Designing a nanobody against a bacterial Smr domain-containing protein

How does a binder satisfy a strand, a helix and a polar loop at once? This site on a bacterial Smr domain-containing protein presents all three. Its nonpolar side chains invite burial, but its backbone groups, carboxylates and histidines need hydrogen-bond partners to replace any water that a binder displaces.

The target sequence is: MNKYAQTPQATLDLHQHTQHQARAAVRAFLSESEHAGYNLVRIIVGRGIHSKEGPVLGDAVRALLRDADYEFRDAKIGEGAEGAIDVKL

The starting nanobody (VHH), numbered sequentially rather than by an antibody scheme, is: QLQLVESGGGLVQAGGSLRLSCTASGSSPTMGWFRQGPGKEREFVASIFWSGGSTYYADSVKGRFTISRDNAKNTLYLQMNSLKSEDTAVYYCAAGTGFGGIGGFDHWGKGTRVTVSS

The predicted pose of the binder on its target:
């Protein structure tokens, strides 16, 4: 087990967001988290196979993170239920 | 154990205002308000980063509700203006590391009822 794994210091949950709302929320969340001095935060994007827009939301968040040069990785299943993205700040 | 106690709920006429309070027994990175109407799922209302004071609102309440805090009293507020019948719900104070939705909120109050009559 990776002994340097840490718990996210803040979590943004996007399951009630349209793609447009999600982009705005992610920008605000990351800006505030950086201002707070956080090093690791989590964005919950997973809605599974129920919605065709589910994979699109996760992809949109990843594209936003890549375009802004954030280091991130997929996170899932340790909690069991939902897809998430951990962002290193 | 972090404890959260809501107050300020009551009966109010549509178009009216009400202010909810939540006293916390300690600090949390974020705090927020959720609500649950009859027969509905608990939904996000607003949240605030405790340190920086930045806020986030559900679209349904933006412009009408204001979340705020008093650091000295460890108290969270929700000022609710221009109330509609749709705002009728039990309102819950929540704390944790969440923002923008239920994920990350680990501590919950017992709720305070708000009824908006036409």
């Amino acid at each position: 087990m990776n002994k340097y794994a840490q718990t996210p210091q803040a979590t943004l949950d996007l399951h009630q967001h349209t793609q447009h709302q999600a982009r705005a929320a992610v920008r605000a969340f990351l800006s505030e988290s950086e201002h707070a001095g956080y090093n690791l935060v989590r964005i919950i994007v997973g809605r599974g196979i129920h919605s065709k827009e589910g994979p699109v939301l996760g992809d949109a968040v990843r594209a936003l993170l890549r375009d802004a040069d954030y280091e991130f990785r997929d996170a899932k299943i340790g909690e069991g239920a939902e897809g998430a993205i951990d962002v290193k700040l | 154990q972090l404890q959260l106690v809501e107050s300020g709920g009551g009966l109010v006429q549509a178009g009216g205002s009400l202010r909810l309070s939540c006293t916390a027994s300690g600090s949390s990175p974020t705090m927020g308000w959720f609500r649950q109407g009859p027969g509905k799922e608990r939904e996000f209302v607003a949240s605030i980063f405790w340190s920086g004071g930045s806020t986030y609102y559900a679209d349904s309440v933006k412009g009408r509700f204001t979340i705020s805090r008093d650091n000295a009293k460890n108290t969270l507020y929700l000022q609710m203006n221009s109330l509609k019948s749709e705002d009728t719900a039990v309102y819950y104070c929540a704390a944790g590391t969440g923002f923008g939705g239920i994920g990350g909120f680990d501590h919950w109050g017992k709720g305070t009822r708000v009824t908006v009559s036409s």

All structures, gains, losses and neutral effects described here are computational estimates, not measurements. Every mutation is in the binder, and each variant is compared with the parent sequence, the best design up to that point.

Initially, binder Thr97 and Phe99 form backbone hydrogen bonds with target Thr11, and Phe99 rests against target Phe29. Binder Phe49 and Ser54 meet target Glu32, while binder Tyr56, Asp59 and Gly103 hydrogen-bond to target His17, Gln21 and Asp13, respectively.

The first variant combines Phe49→Asn, Gly100→Ala and Ile102→His, and the modelled interaction gets weaker. In the parent sequence, Phe49 lies against target Glu32 and Tyr38, while the other two positions make only glancing contact. Losing the aromatic surface may matter, but the variant cannot be placed reliably and the three effects cannot be separated.

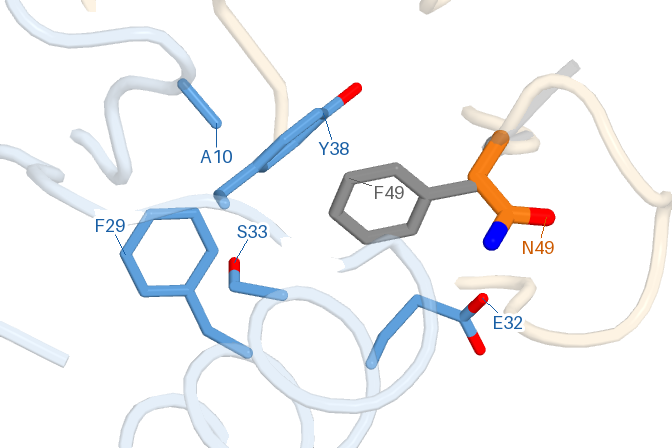
Phe49→Asn, overlaid on the parent pose near target Glu32 and Tyr38, with the old side chain gray, the new one orange and target residues blue. Each close-up shows one of several predicted models, with close polar atoms joined by dashes; the text goes by what most predictions agree on, which may be fewer bonds.

Phe49→His with Gly100→Asn and Gly103→Ala also gives a predicted loss. No dependable binding geometry emerges. Histidine is smaller and more polar than phenylalanine, and replacing Gly103 could restrict the backbone that hydrogen-bonds to target Asp13.

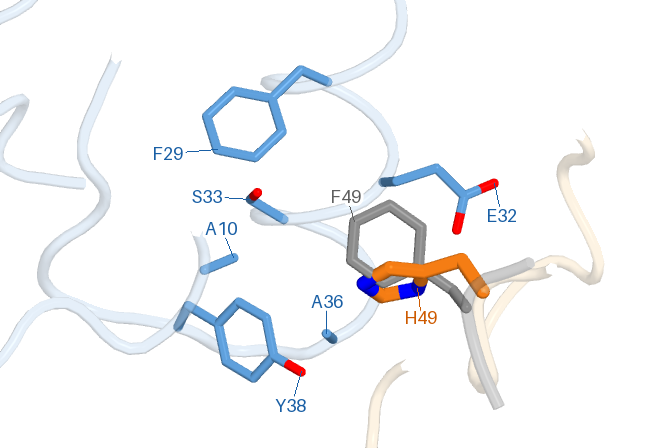
Phe49→His near target Phe29, Glu32 and Tyr38.

Ile102→Asp alone is computed to be unfavorable. The isoleucine only grazes target Asp13, so little packing is at stake. Repulsion between neighboring carboxylates is a plausible cause, although the variant's placement is uncertain.

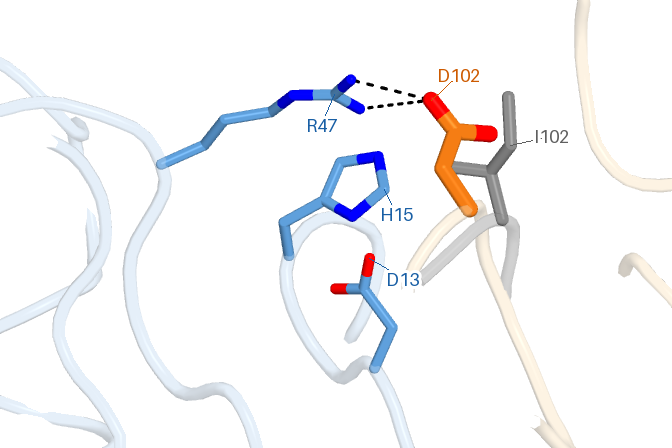
Ile102→Asp with target Asp13, His15 and Arg47.

With Ser54→Arg and Thr97→His, the modelled interaction weakens. Ser54 normally hydrogen-bonds to target Glu32, and Thr97 sits against target Gln9 while pairing with the strand. Arginine could in principle form a salt bridge, but no trustworthy structure supports one here, and either larger side chain may fit poorly.

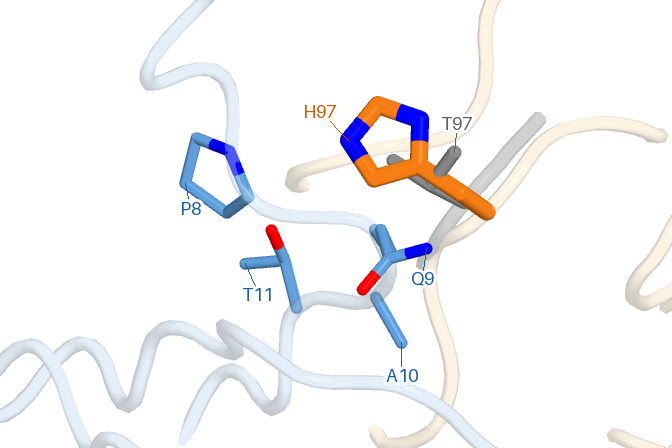
Thr97→His beside target Gln9, Ala10 and Thr11.

Gly100→Thr brings a predicted gain. Like the glycine, the threonine only brushes target Leu12 and His17, but elsewhere binder Tyr56 acquires a hydrogen bond to target Glu32. The benefit may be indirect, with a branched residue limiting the flexibility of the binder's loop. Thr100 enters the parent sequence.

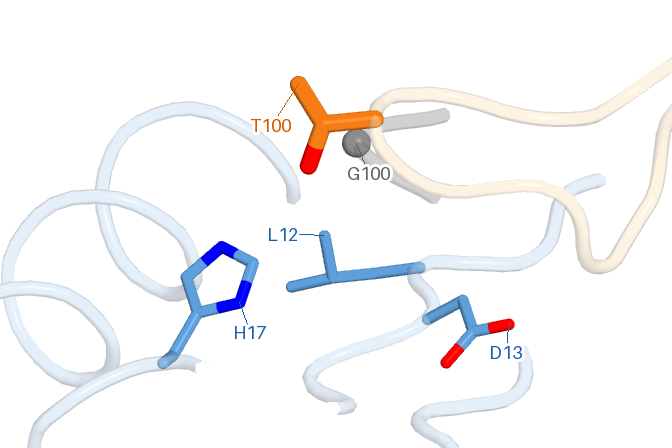
Gly100→Thr with target Leu12, Asp13 and His17.

Combining Phe49→Trp, Tyr56→Trp and Gly104→Asn produces a large predicted loss. Beforehand, Phe49 and Tyr56 both engage target Glu32, Tyr56 also covers target Ala28, and Gly104 skims target Thr11. This arrangement may not accommodate the added bulk, though without a reliable model of the complex no single mutation can be blamed.

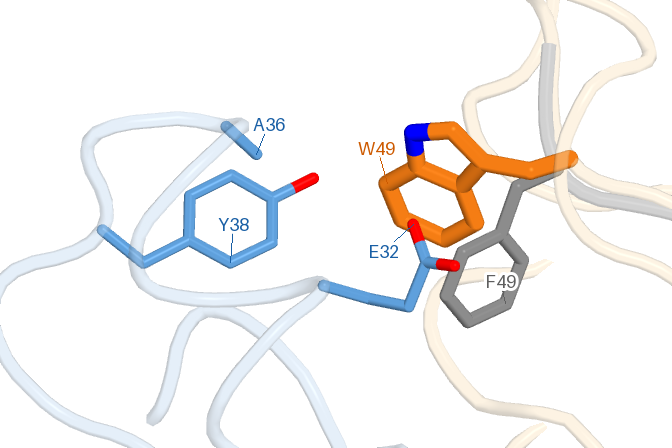
Phe49→Trp, overlaid on the parent pose near target Glu32, Ala36 and Tyr38.

Ile102→Phe makes the modelled interaction weaker. The ring, like the isoleucine, has only marginal contact with target Asp13. In this geometry it apparently adds hydrophobic surface without finding anywhere to bury it.

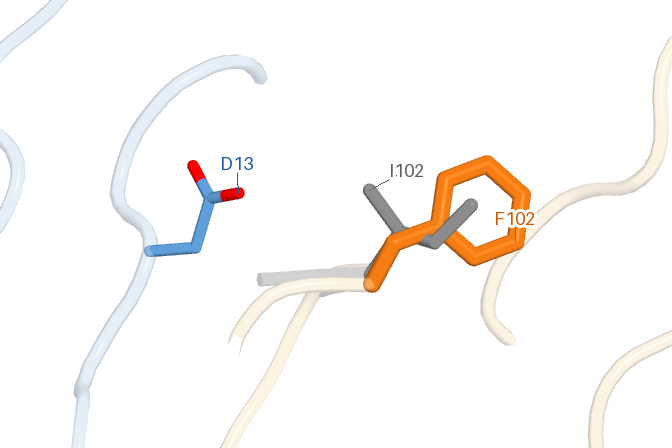
Ile102→Phe near target Asp13.

Gly98→Val, Ile102→Phe and Gly104→Asn together are computed to be favorable. The binder shifts on the target. Val98 packs against target Thr11, which the glycine hardly reached, and Phe102 now lies on target Gln16, His17 and Gln21, whose flat amide and imidazole groups can suit an aromatic ring. Asn104 only grazes target Asp13.

Along the helix, binder Phe49 gains target Ala28 and Phe29, and binder Ser51 takes over hydrogen bonding to target Glu32 from Ser54 and Tyr56. Since Phe102 alone gives a predicted loss, Val98, Asn104 or both probably enable the new fit. All three mutations are carried forward.

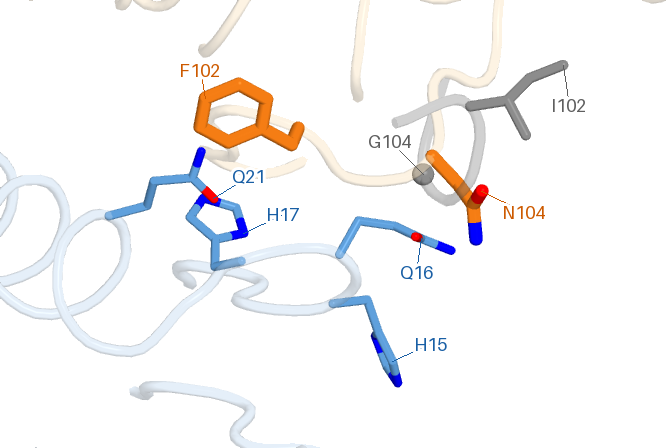
Ile102→Phe and Gly104→Asn near target His15, Gln16, His17 and Gln21, with the old binder overlaid on the new pose.

Phe99→Leu with Gly103→Leu weakens the modelled interaction greatly. Phe99 has two jobs: its ring contacts target Ala10, Leu12 and Phe29, and its backbone pairs with target Thr11 and Asp13. Gly103 skirts the target loop from His15 to His17. The variant has no well-defined placement, but leucine might underfill the first site or crowd the second.

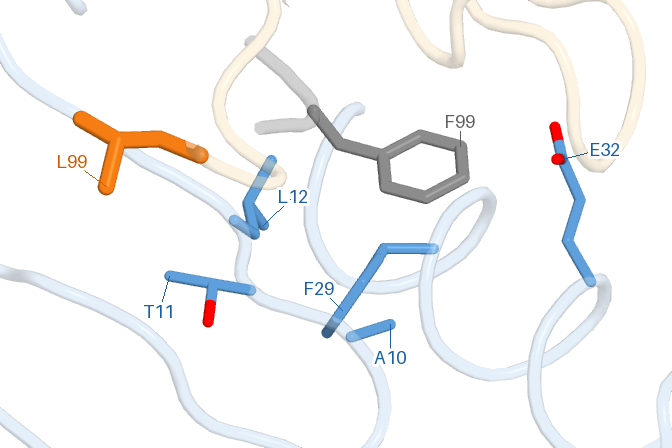
Phe99→Leu, overlaid on the parent pose near target Ala10, Leu12 and Phe29.

A large predicted loss follows from Pro29→Tyr, Phe49→Trp and Trp50→Ile. Of the original binder residues, only Phe49 touches the target consistently, and the variant's geometry is unresolved, so contacts do not explain the result. Binder Pro29 and Trp50 might support the nanobody's own loops.

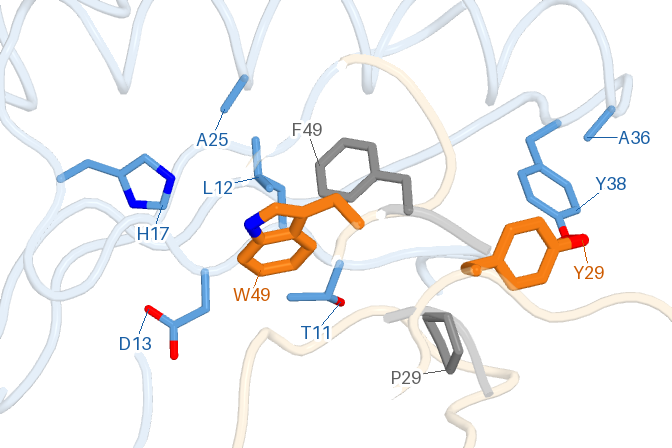
Phe49→Trp and Pro29→Tyr, with target residues including Leu12, His17, Ala25 and Tyr38.

With just Phe49→Trp and Tyr56→Trp, the modelled interaction gets much stronger. Trp49 keeps the contacts with target Ala28, Phe29 and Glu32 and adds Leu12 and Ala25. Trp56 extends its position's reach from target Ala25 to Ala24 as well. Small alanines leave room for broad indole rings, whose packing seems to outweigh a lost hydrogen bond between the binder's Gly52 backbone and target Glu32.

Both tryptophans join the parent sequence and share the credit. The earlier variant containing this pair lacks only Val98 and Phe102, which suggests that the rings depend on the shifted binding geometry.

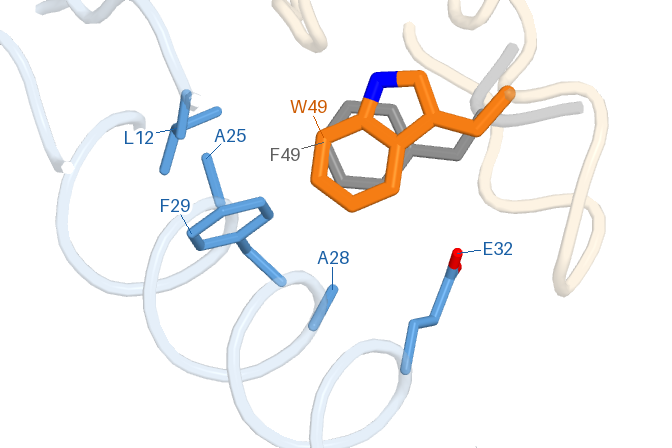
Phe49→Trp with target Leu12, Ala25, Ala28, Phe29 and Glu32.

Trp49→Asn plus Thr100→Phe is computed to be strongly unfavorable. No convincing complex is obtained. Asparagine is unlikely to span strand and helix as the indole does, and phenylalanine lacks the hydroxyl of Thr100, which by now hydrogen-bonds to the backbone of target Asp13.

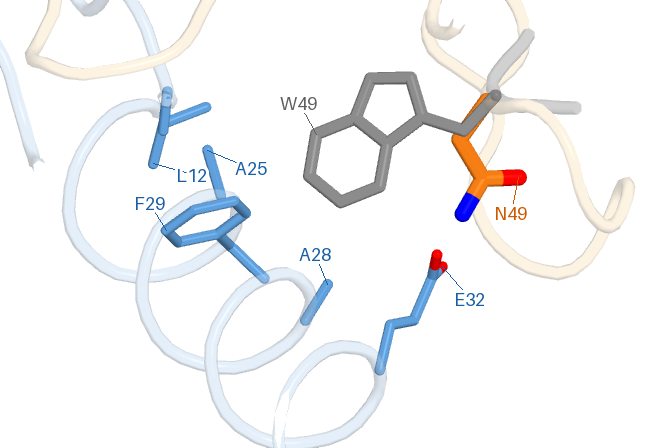
Trp49→Asn, overlaid on the parent pose near target Leu12, Ala28 and Phe29.

Val98→Leu and Gly101→His give a large predicted loss. Locally the contacts look richer: Leu98 reaches target Asp13 as well as Thr11, and His101 hydrogen-bonds to target His17, as the glycine backbone did, while packing against it and Ala25. However, both binder tryptophans lose target Ala25, and Trp56 also loses Ala24. The new contacts seem to displace more valuable ones.

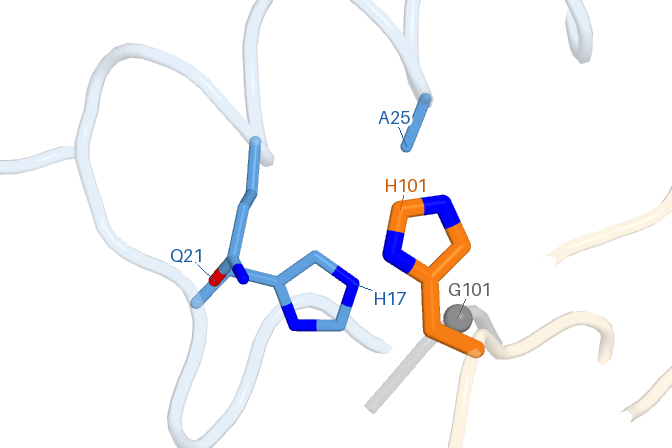
Gly101→His with target His17, Gln21 and Ala25.

Reverting with Phe102→Ile makes the modelled interaction much weaker. Isoleucine still meets target Gln16 and His17, but loses Gln21 and the backbone hydrogen bond to His17, while binder Trp56 leaves target Ala24. The earlier preference for isoleucine is thus reversed, presumably because the ring now has a surface to lie on.

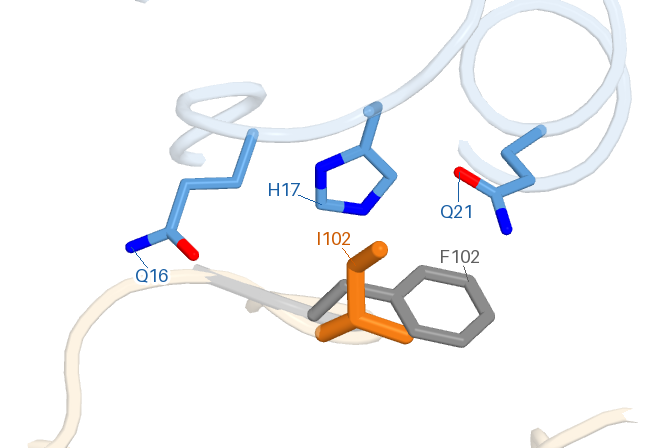
Phe102→Ile with target Gln16, His17 and Gln21.

For Trp49→Met with Asn104→Thr, the predicted loss is again large. Asn104 has only light contact with target Asp13 and His15, so suspicion falls on exchanging a broad, rigid ring for a flexible chain. That remains tentative, because both positions change and the variant cannot be positioned with confidence.

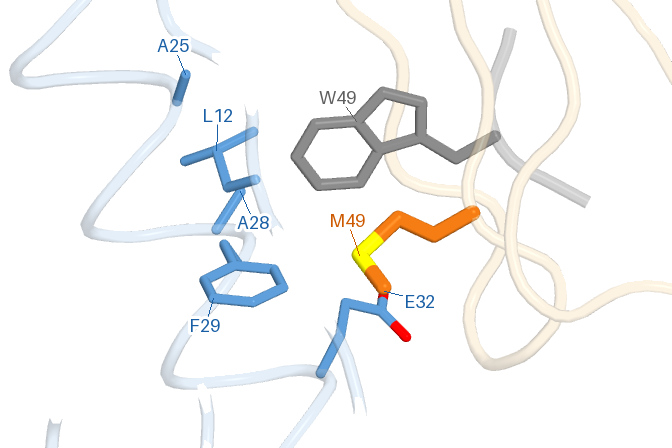
Trp49→Met near target Leu12, Ala25 and Phe29.

Phe99→Leu together with Phe102→Leu is computed to be highly unfavorable. Leu99 preserves the strand pairing but no longer reaches target Ala10. Leu102 gives up target Gln21 and the hydrogen bond to His17. Binder Trp49 also loses target Ala25, and binder Ser51 its bond to target Glu32. Hydrophobicity alone appears insufficient at one or both mutated positions.

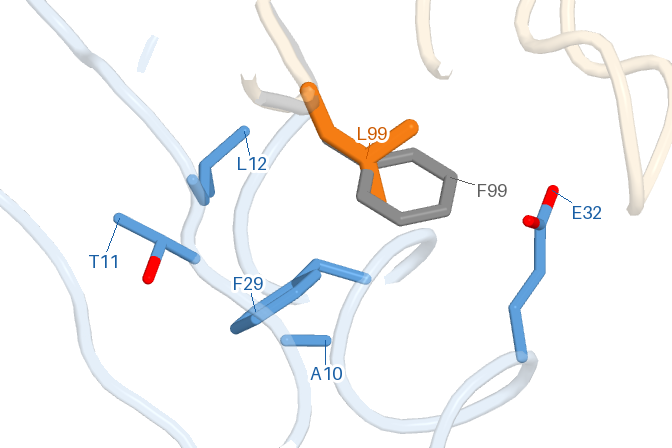
Phe99→Leu with target Ala10, Thr11, Leu12 and Phe29.

Phe102→Tyr leaves the modelled interaction essentially unchanged. Tyrosine retains the packing with target His17 and Gln21 and the backbone hydrogen bond, though not the contact with Gln16. The ring seems to be what counts, with no evident benefit from the hydroxyl. The parent sequence keeps Phe102.

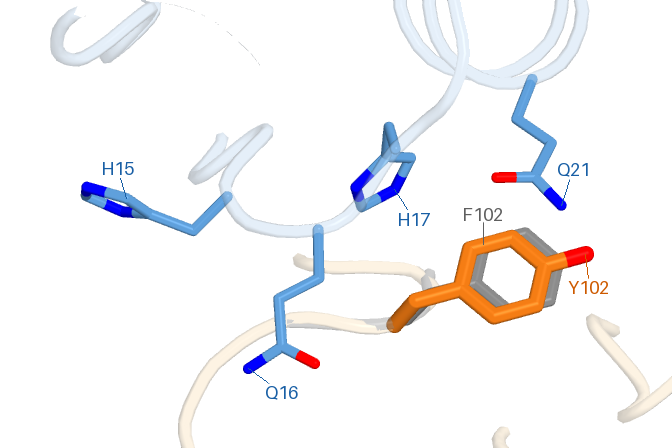
Phe102→Tyr with target His15, Gln16, His17 and Gln21.

Thr100→Val results in a predicted loss. Valine has nearly the same shape, with a methyl in place of the hydroxyl, and it loses both the hydrogen bond to the backbone of target Asp13 and close packing there. This points to a role for the hydroxyl, although hydrogen bonds around target Glu32 also rearrange.

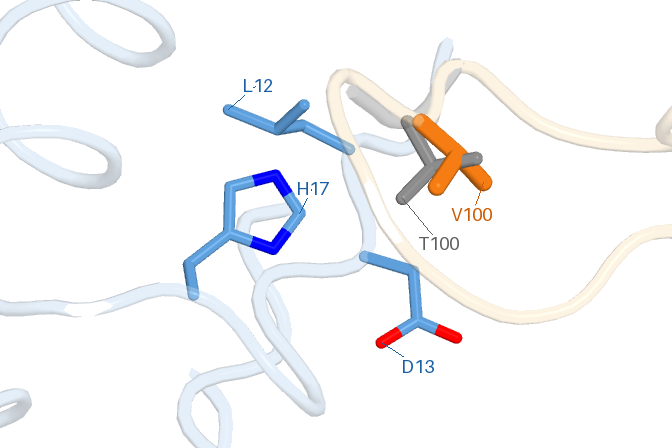
Thr100→Val with target Leu12, Asp13 and His17.

The best design overall carries Phe49→Trp, Tyr56→Trp, Gly98→Val, Gly100→Thr, Ile102→Phe and Gly104→Asn. Its interface is confidently predicted, and its modelled interaction is much stronger than that of the starting nanobody.

Its sequence is: QLQLVESGGGLVQAGGSLRLSCTASGSSPTMGWFRQGPGKEREFVASIWWSGGSTWYADSVKGRFTISRDNAKNTLYLQMNSLKSEDTAVYYCAAGTVFTGFGNFDHWGKGTRVTVSS

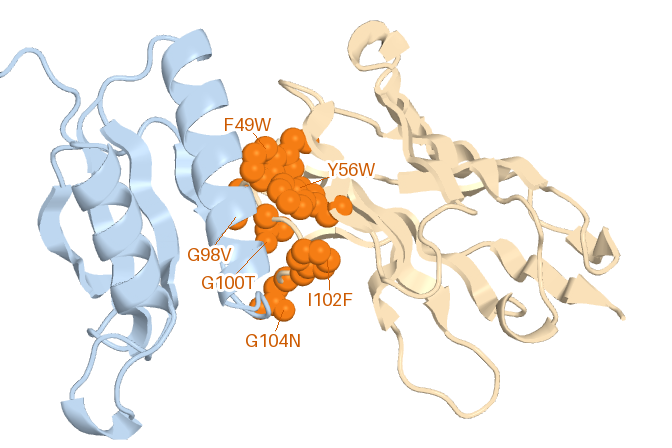
The whole final complex, with the target pale blue, the binder pale orange and the side chains that differ from the start as orange spheres.

For this target, the predictions favor a binder that pairs with the strand and lays aromatic rings over the surfaces beside it. Along the strand, they favor Val98 against target Thr11, Phe99 with its backbone bonded to target Thr11 and Asp13 and its ring among Ala10, Leu12 and Phe29, and a small hydroxyl-bearing residue, threonine, at binder position 100. At target His17 and Gln21, they favor phenylalanine or tyrosine at binder position 102, next to a glycine at 101. Over the alanine-rich helix, they favor tryptophans at binder positions 49 and 56, with Ser51 as a polar partner for target Glu32.

They argue against smaller or aliphatic replacements for these rings, an acidic side chain close to target Asp13, and added loop bulk that draws the tryptophans off the helix. The aromatic preferences are conditional: the rings at binder positions 49, 56 and 102 bring predicted gains only when the loop from 98 to 104 supports the shifted fit.